Client: The target is a YdhG-like domain-containing protein from Bacteroidota.

Target sequence: MKTFKDVDEYINIFLSEGQESLKEMRSVITKLLVVPGESISYEMPAYNINGRPLLYFASFKNHIGFYALPSAHAEFYKGLAKYKKGKGSVQFPLAERLPLELISKIVKFRVTKIL

Starting nanobody, numbered sequentially along the chain: EVQLVESGGGVVQPGGSLRLSCAASGFIFSIAFMYWYRQAAGIERELIASIIKNRYTGYVKSVKGRFTISRDNSENTMYLQMNSLRAEDTGLYYCATDNADTVLTEESLHWGQGTLVTVSS

In silico complex, binder last:
């Protein structure tokens, strides 16, 4: 199944460990924005503010992929140093607790830049 | 030191209106993320609205269309205009703000003492 109706359907296809991490990630965003623009884009959970892209995240076999603009990675370079990074992405291992404080700061930074 | 003082609560009939105010001091108001919570008897506080700068507002479904959050940065004051009030809107209303450097949890928020809104015929 390549497409999902919403983020709830997306989360439901994963094992319990993946589901828990995805729900934590979603909660960080909803606690900041109450009702963010939430959808599925590029086959993953996608978030926007007033129609402008904010961030994406996805679950993989052994990690959560977190996709924010390169400027967010540069701003939080020290806090992100221990994580694998790709082009505009950061990988958070499922075997470790998500760094929710860091993630929340990154999301706040992105929100502040968009607005 | 962060201080938040709510005012404007009172008793109102169903269908009526109230405007709550939250006077703020001790932080840079213009960049703060600001929130309204409410607490009905016997339940936990519920986040109902947020405002970030004057560019984003968010509302839970139960108040969207009836309540309007706003802020006046020149007076360091946030407002909640409540229209078409109903009995289920009865409760203590709190304003809250986060520390810009912390995770958003109820433990990390700064809170006012609350203002009581009672909607009854």
């Amino acid at each position: 199944m390549k497409t999902f109706k919403d983020v709830d359907e997306y989360i439901n296809i994963f094992l319990s460990e993946g589901q828990e991490s995805l729900k934590e990630m979603r909660s960080v965003i909803t606690k900041l924005l109450v009702v963010p623009g939430e959808s599925i884009s590029y086959e993953m959970p996608a978030y926007n503010i007033n129609g402008r892209p904010l961030l994406y995240f996805a679950s993989f076999k052994n990690h959560i992929g977190f996709y924010a603009l390169p400027s967010a990675h540069a701003e939080f370079y020290k806090g992100l140093a221990k994580y694998k990074k790709g082009k505009g992405s950061v990988q958070f291992p499922l075997a470790e607790r998500l760094p929710l404080e860091l993630i929340s700061k990154i999301v706040k930074f992105r929100v502040t830049k968009i607005l | 030191e962060v201080q938040l003082v709510e005012s404007g609560g009172g008793v109102v009939q169903p269908g009526g209106s109230l405007r709550l105010s939250c006077a703020a001091s001790g932080f840079i108001f213009s960049i703060a993320f600001m929130y309204w919570y409410r607490q009905a008897a016997g339940i936990e506080r519920e986040l109902i609205a947020s405002i970030i700068k004057n560019r984003y507002t968010g509302y839970v479904k139960s108040v969207k269309g009836r309540f309007t959050i706003s802020r006046d940065n020149s007076e360091n004051t946030m407002y909640l205009q409540m229209n078409s009030l109903r009995a289920e809107d009865t409760g203590l209303y709190y304003c809250a703000t986060d520390n810009a450097d912390t995770v958003l949890t109820e433990e990390s928020l700064h809170w006012g003492q609350g203002t009581l809104v009672t909607v009854s015929s």

Consultant: All structures and effects here are computed, with each predicted complex judged at its interface, and none is measured.

Client: What does F33N do in the binder's CDR1?

Consultant: Phe33 rests against the target's Leu32, Lys108 and Val111. The mutant scores far below the starting design, which stays as the reference, meaning the best design so far. It cannot be placed reliably on the target, so its contacts are unknown. A small, polar asparagine probably cannot cover the nonpolar surface that the ring covers.

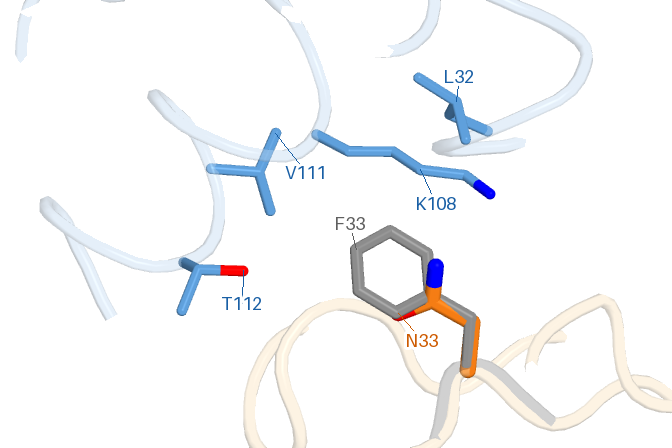
F33N laid onto the reference pose, with the old side chain gray, the new one orange, and target Leu32, Lys108, Val111 and Thr112 blue. Here and below, any dashes link polar atoms that lie close in one sampled model; the discussion ignores those that don't recur across predictions.

Client: What about Y56L, in CDR2?

Consultant: Tyr56 hydrogen-bonds to the backbone of target Leu33 and Val35 and lies against Leu33 and Leu115. The predicted effect is negative, and the binding position becomes uncertain. Leucine is hydrophobic but shorter and has no hydroxyl, so the site may need tyrosine's reach and hydrogen bonding.

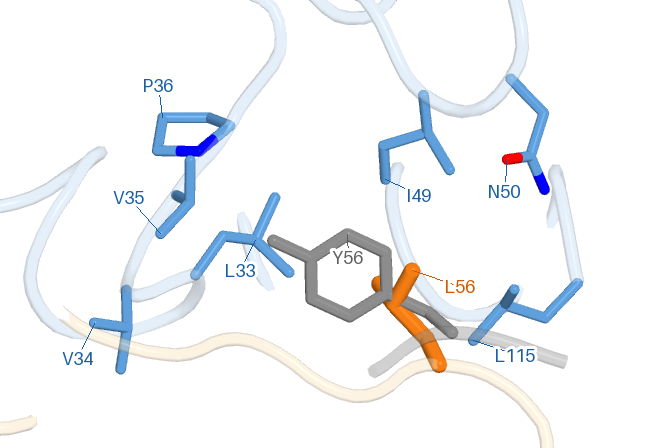
Y56L beside target Leu33, Val35, Ile49 and Leu115.

Client: How does D101N+T102S+L104G fare in CDR3?

Consultant: Binder Asp101 grazes target Glu101 and Lys105, the backbone of binder Thr102 hydrogen-bonds to target Lys108, and binder Leu104 contacts target Leu32 and Lys108. The mutant scores about level with the reference and is not kept.

Asn101 has no steady partner, Ser102 retains the backbone bond, and Gly104 only brushes target Leu32 and Ser104. Meanwhile, binder Asp98 and Val103 gain packing against target Lys108 and Lys105, respectively. The gains may offset the losses, or the original side chains may contribute little.

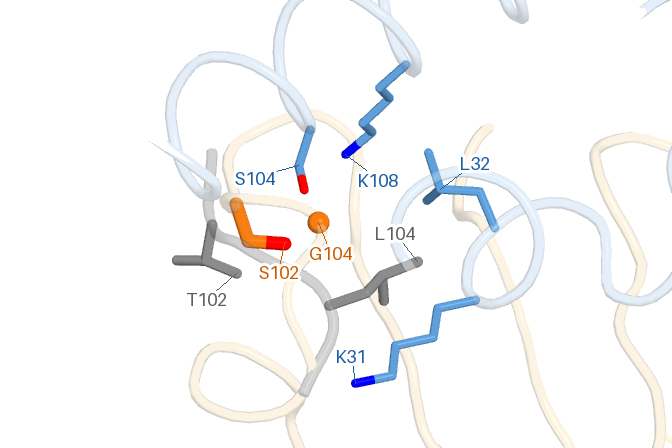
L104G and T102S with target Lys31, Leu32, Ser104 and Lys108.

Client: And V103L, in the same loop?

Consultant: Val103 sits against target Glu101. The predicted effect is neutral, so valine stays. Leucine reaches target Leu100 as well as Glu101, but the extra nonpolar contact apparently brings no net benefit.

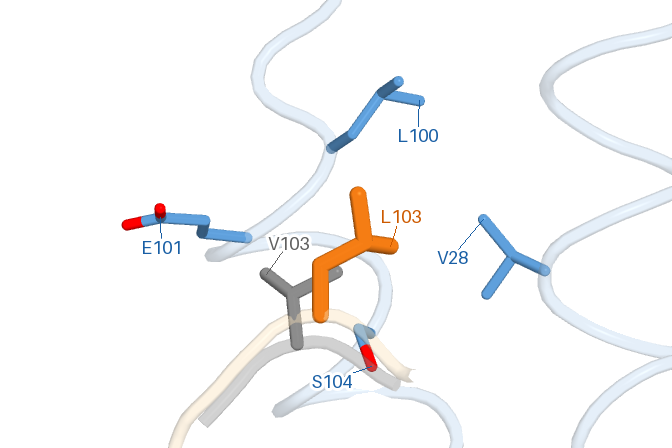
V103L near target Val28, Leu100, Glu101 and Ser104.

Client: What happens with Y35F, in CDR1?

Consultant: Tyr35 makes only glancing contact with target Lys31 and Leu32. The mutant is a better predicted binder and becomes the reference. Phe35 settles against target Leu32, and binder Ser50 gains a hydrogen bond to that residue's backbone. Only a hydroxyl has been removed, which suggests that the ring fits this nonpolar spot more closely without it.

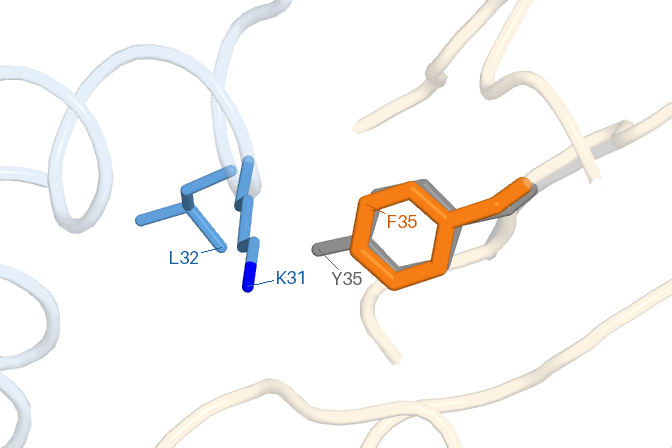
Y35F beside target Lys31 and Leu32.

Client: With Phe35 in place, what does Y56R do?

Consultant: It replaces the tyrosine that bonds to the backbone of target Leu33 and Val35 and leans on Leu33 and Leu115. The predicted effect is strongly negative, with no dependable arrangement of the complex. Arginine can donate hydrogen bonds, but its charged, flexible side chain probably suits those leucines poorly. Taken with Y56L, this suggests that the site favors a ring and a hydroxyl together.

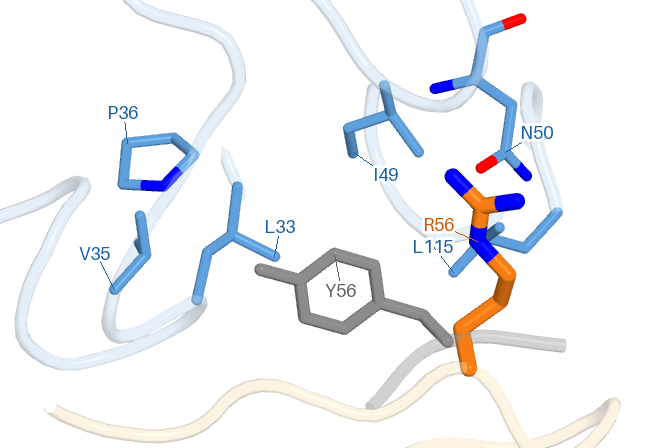
Y56R laid onto the reference pose, with target Leu33, Val35, Ile49 and Leu115.

Client: How about A100W, in CDR3?

Consultant: Ala100 just brushes target Lys108. The mutant scores below the reference. Tryptophan does lie against that lysine, so the added contact does not explain the result. Its bulk may be awkward for the loop, whose neighboring backbone also bonds to Lys108.

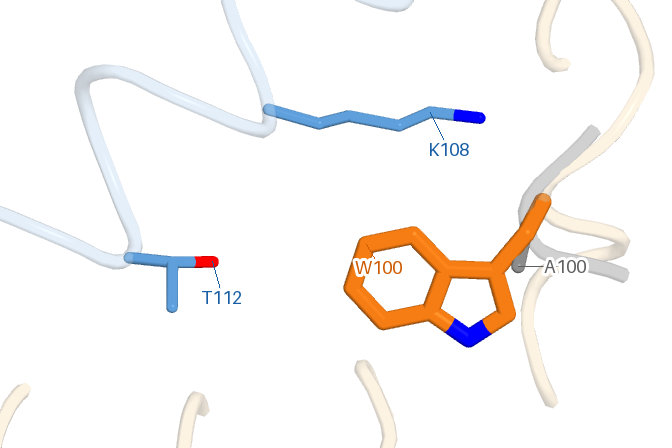
A100W with target Lys108 and Thr112.

Client: What does G58A do in CDR2?

Consultant: Gly58 lightly touches target Leu33 and Val34. The mutant is a poorer predicted binder, although its new methyl group meets Val34. There may be too little room for a side chain, or the binder may favor a backbone shape that glycine adopts more easily.

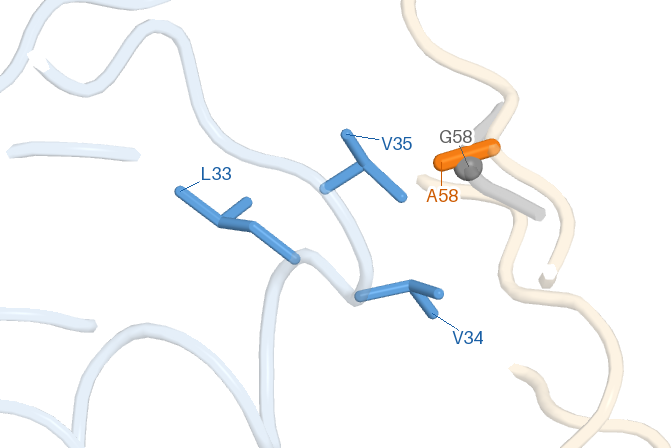
G58A beside target Leu33, Val34 and Val35.

Client: Back in CDR3, what about A100E?

Consultant: Ala100 again starts with only a faint contact to target Lys108. The predicted effect is negative. Glutamate also merely grazes the lysine and forms no salt bridge, so a nearby opposite charge is not enough. With both tryptophan and glutamate scoring below alanine, a small residue seems to suit this position.

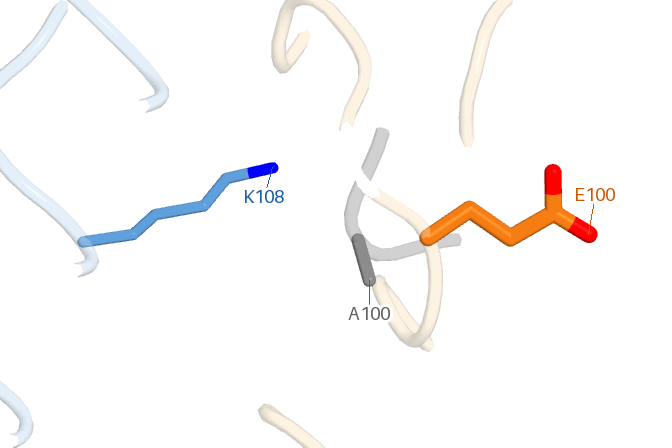
A100E near target Lys108.

Client: What comes of S50W+Y56L+L104Y?

Consultant: In CDR2, Ser50 bonds to the backbone of target Leu32, and Tyr56 engages target Leu33, Val35 and Leu115. In CDR3, Leu104 now rests against target Lys31 and Leu32. The mutant scores far below the reference and has no trustworthy placement. Losing two hydrogen-bonding hydroxyls while adding large rings near Leu32 could spoil the fit. Y56L is unfavorable alone in the starting design, but each mutation's share here is unknown.

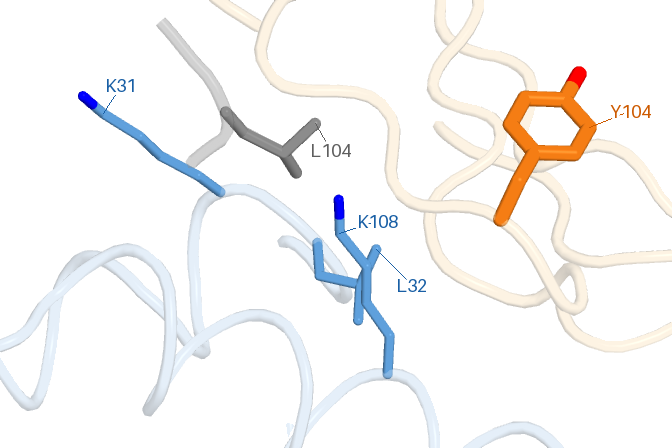
L104Y laid onto the reference pose, with target Lys31, Leu32 and Lys108.

Client: And F35P, in CDR1?

Consultant: Phe35 lies against target Leu32. The mutant is a much poorer predicted binder, and its contacts cannot be assigned with confidence. Proline removes the aromatic ring, restricts the backbone and lacks an amide hydrogen, so it may disturb the nanobody's own structure as well as the contact.

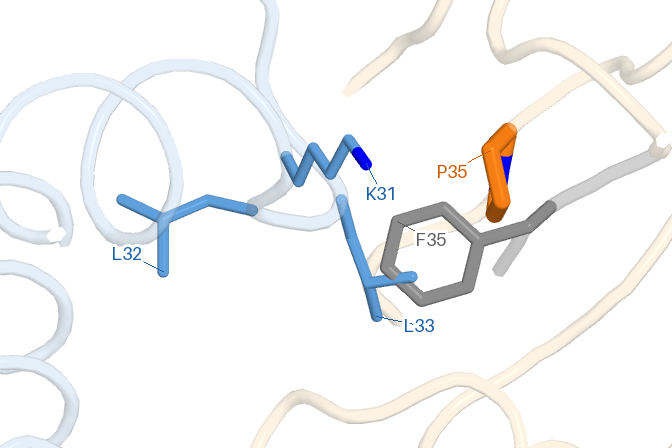
F35P with target Lys31, Leu32 and Leu33.

Client: How does F33R+T102N+L104Q compare?

Consultant: Binder Phe33 covers target Leu32, Lys108 and Val111. In CDR3, Thr102 bonds through its backbone to target Lys108, and Leu104 meets target Lys31 and Leu32. The predicted effect is large and negative, leaving the binding position unresolved. Arginine would bring positive charge to a nonpolar patch beside a lysine. That explanation agrees with F33N, though the other two mutations may contribute.

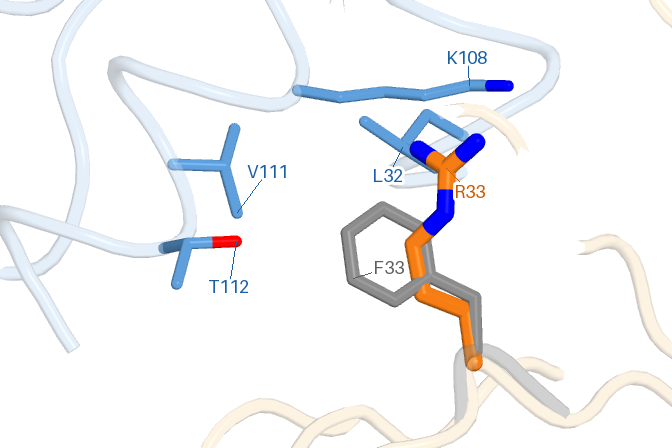
F33R laid onto the reference pose, with target Leu32, Lys108, Val111 and Thr112.

Client: What about Y59I, in CDR2?

Consultant: Tyr59 has only marginal contact with target Val34 and Val35. The mutant scores above the reference and replaces it, so Y35F+Y59I is carried forward. Isoleucine touches the same valines just as lightly, and the contacts do not explain the gain.

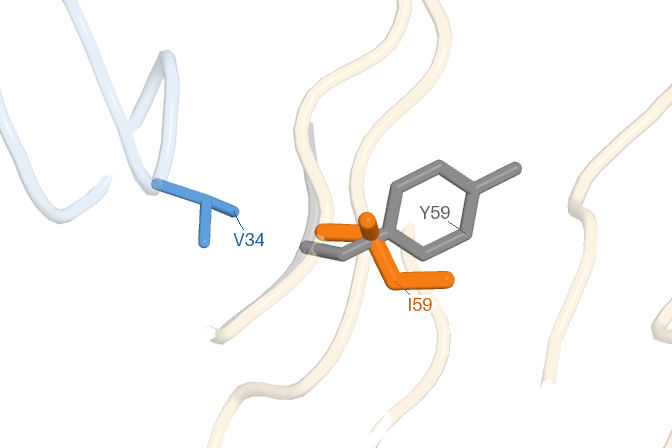
Y59I near target Val34.

Client: What does L104G do on its own?

Consultant: In this reference, binder Leu104 leans on target Leu32. The predicted effect is neutral, and the mutation is not adopted. Glycine has no steady contact with the target, which suggests that the leucine's packing adds little overall.

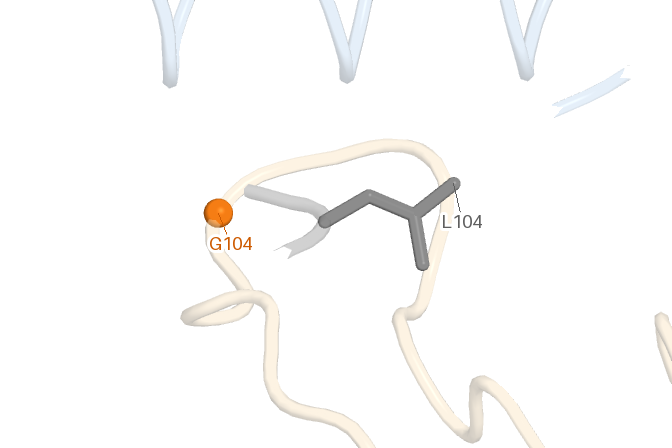
L104G, with the earlier binder laid onto the new pose and no target residue close enough to draw.

Client: And the combination T102G+V103A+L104G?

Consultant: The backbone of binder Thr102 bonds to target Lys108. Next along CDR3, Val103 contacts target Leu100, Glu101 and Ser104, and Leu104 contacts target Leu32. The predicted effect is positive, and all three mutations join the reference.

Gly102 preserves the backbone bond. Ala103 fits against target Glu101 and Lys105, and its backbone hydrogen-bonds to target Ser104. Gly104 skims target Leu32, Ser104 and Lys108, while binder Glu106 gains a salt bridge with target Lys31. Smaller side chains probably let the loop lie closer to the target helix. L104G alone is neutral, but no single mutation can be credited with the gain.

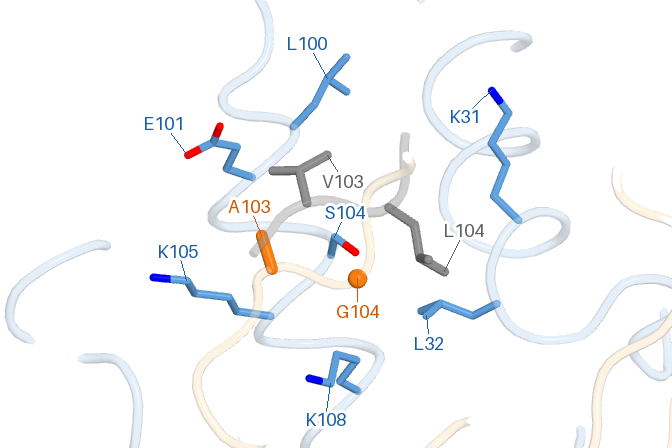
V103A and L104G with target Lys31, Leu32, Glu101, Ser104, Lys105 and Lys108.

Client: From there, what does G102V+A103V+G104L do?

Consultant: It alters that same CDR3 stretch, where Gly102 bonds to target Lys108, Ala103 engages target Glu101, Ser104 and Lys105, and Gly104 makes only light contacts. The mutant scores below the reference.

Val102 keeps the backbone bond, and Leu104 presses against target Lys31, Leu32 and Lys108. However, Val103 retains only the contact with target Glu101, and binder Glu106 loses its salt bridge. This fits the idea that bulk holds the loop away from the helix, even while it adds contacts of its own.

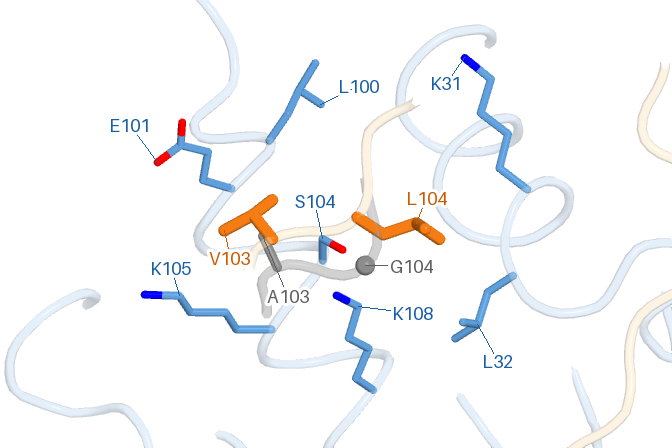
A103V and G104L with target Lys31, Leu32, Glu101, Ser104, Lys105 and Lys108.

Client: What about G102E alone?

Consultant: Binder Gly102 meets target Lys108 through a backbone hydrogen bond. The mutant is a far poorer predicted binder. That bond survives, but the glutamate makes no salt bridge with the lysine. The backbone bond to target Ser104 moves from binder Ala103 to Gly104, binder Tyr56 loses a contact with target Ile49, and binder Glu106 loses its bridge to target Lys31. The long, charged side chain may shift the loop and unsettle the wider interface.

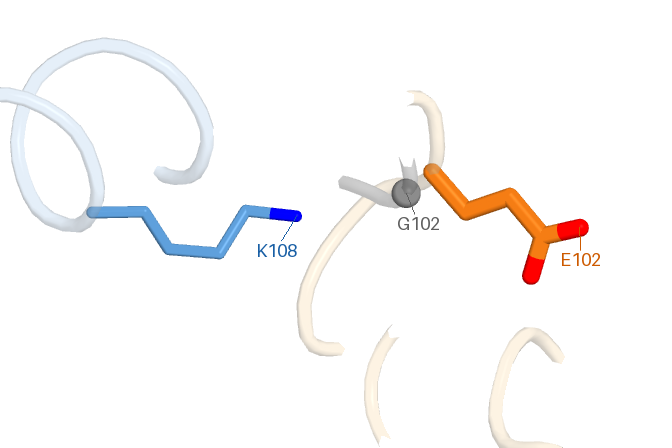
G102E beside target Lys108.

Client: How does D101S fare, one position earlier?

Consultant: Binder Asp101 only grazes target Lys105. The mutant scores about the same as the reference, which stays. Serine makes a similarly faint contact, so the charge here seems dispensable. The salt bridge from binder Glu106 to target Lys31 also disappears, suggesting that its loss alone does not explain the other mutants' lower standing.

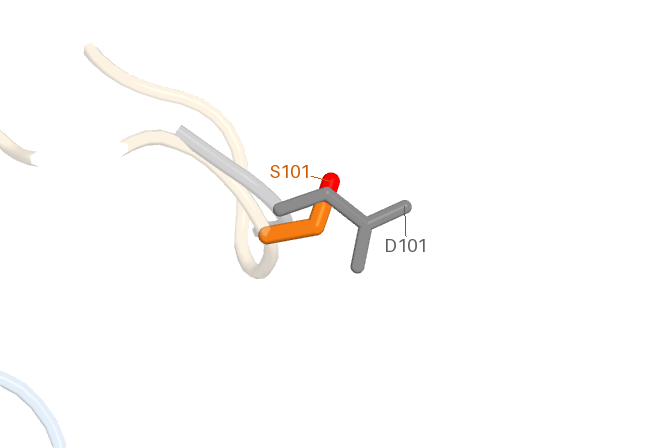
D101S, with no target residue close enough to draw.

Client: What does F35M do in CDR1?

Consultant: Phe35 still rests on target Leu32. The predicted effect is negative. Methionine gives up that contact and just brushes target Lys31, and the salt bridge from binder Glu106 is lost. A flexible hydrophobic chain apparently fills this spot less well than a flat, rigid ring.

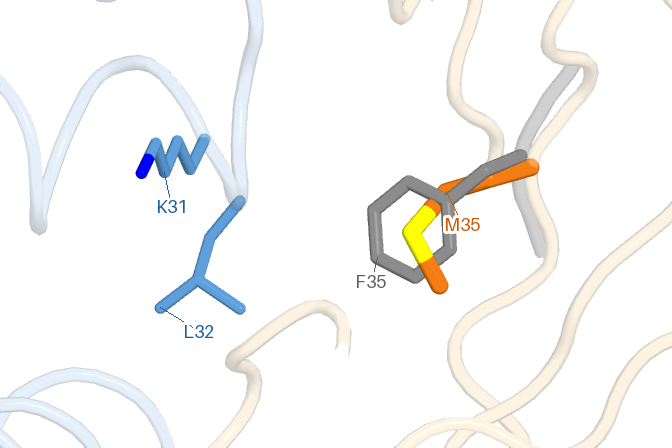
F35M with target Lys31 and Leu32.

Client: Which design ranks highest overall?

Consultant: The one carrying Y35F+Y59I+T102G+V103A+L104G. It scores far above the starting design, and its interface is predicted with confidence.

Its sequence is: EVQLVESGGGVVQPGGSLRLSCAASGFIFSIAFMFWYRQAAGIERELIASIIKNRYTGIVKSVKGRFTISRDNSENTMYLQMNSLRAEDTGLYYCATDNADGAGTEESLHWGQGTLVTVSS

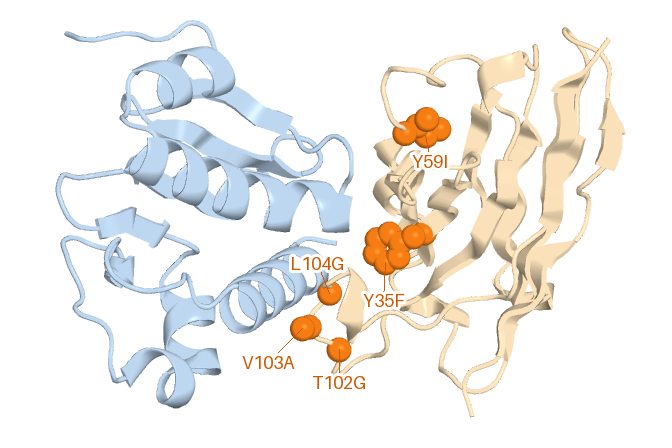
The whole final complex, with the target pale blue, the binder pale orange, and side chains that differ from the start as orange spheres.

Client: So what does this target want from a binder?

Consultant: The predictions favor aromatic rings at three binder positions. Phe33 covers target Leu32, Lys108 and Val111, and Phe35 meets target Leu32, where it does better than tyrosine, methionine or proline. Tyr56 combines nonpolar packing with hydrogen bonds to the backbone of target Leu33 and Val35.

In CDR3, they favor a compact Gly102, Ala103 and Gly104 stretch, whose backbone bonds to target Ser104 and Lys108. Binder Asp98 and Asn99 also hold that lysine, through a salt bridge and a backbone bond, while binder Ile52, Lys53 and Arg55 gather around target Leu115. No mutant tests those five positions. Isoleucine is preferred to tyrosine at binder position 59, for reasons the contacts leave open.

The predictions argue against replacing the three rings, enlarging the binder's Gly58 or Ala100, or putting glutamate at binder position 100 or 102 simply because a target lysine is close. They favor well-fitted rings on the nonpolar surface and small side chains where the binder's backbone approaches the target.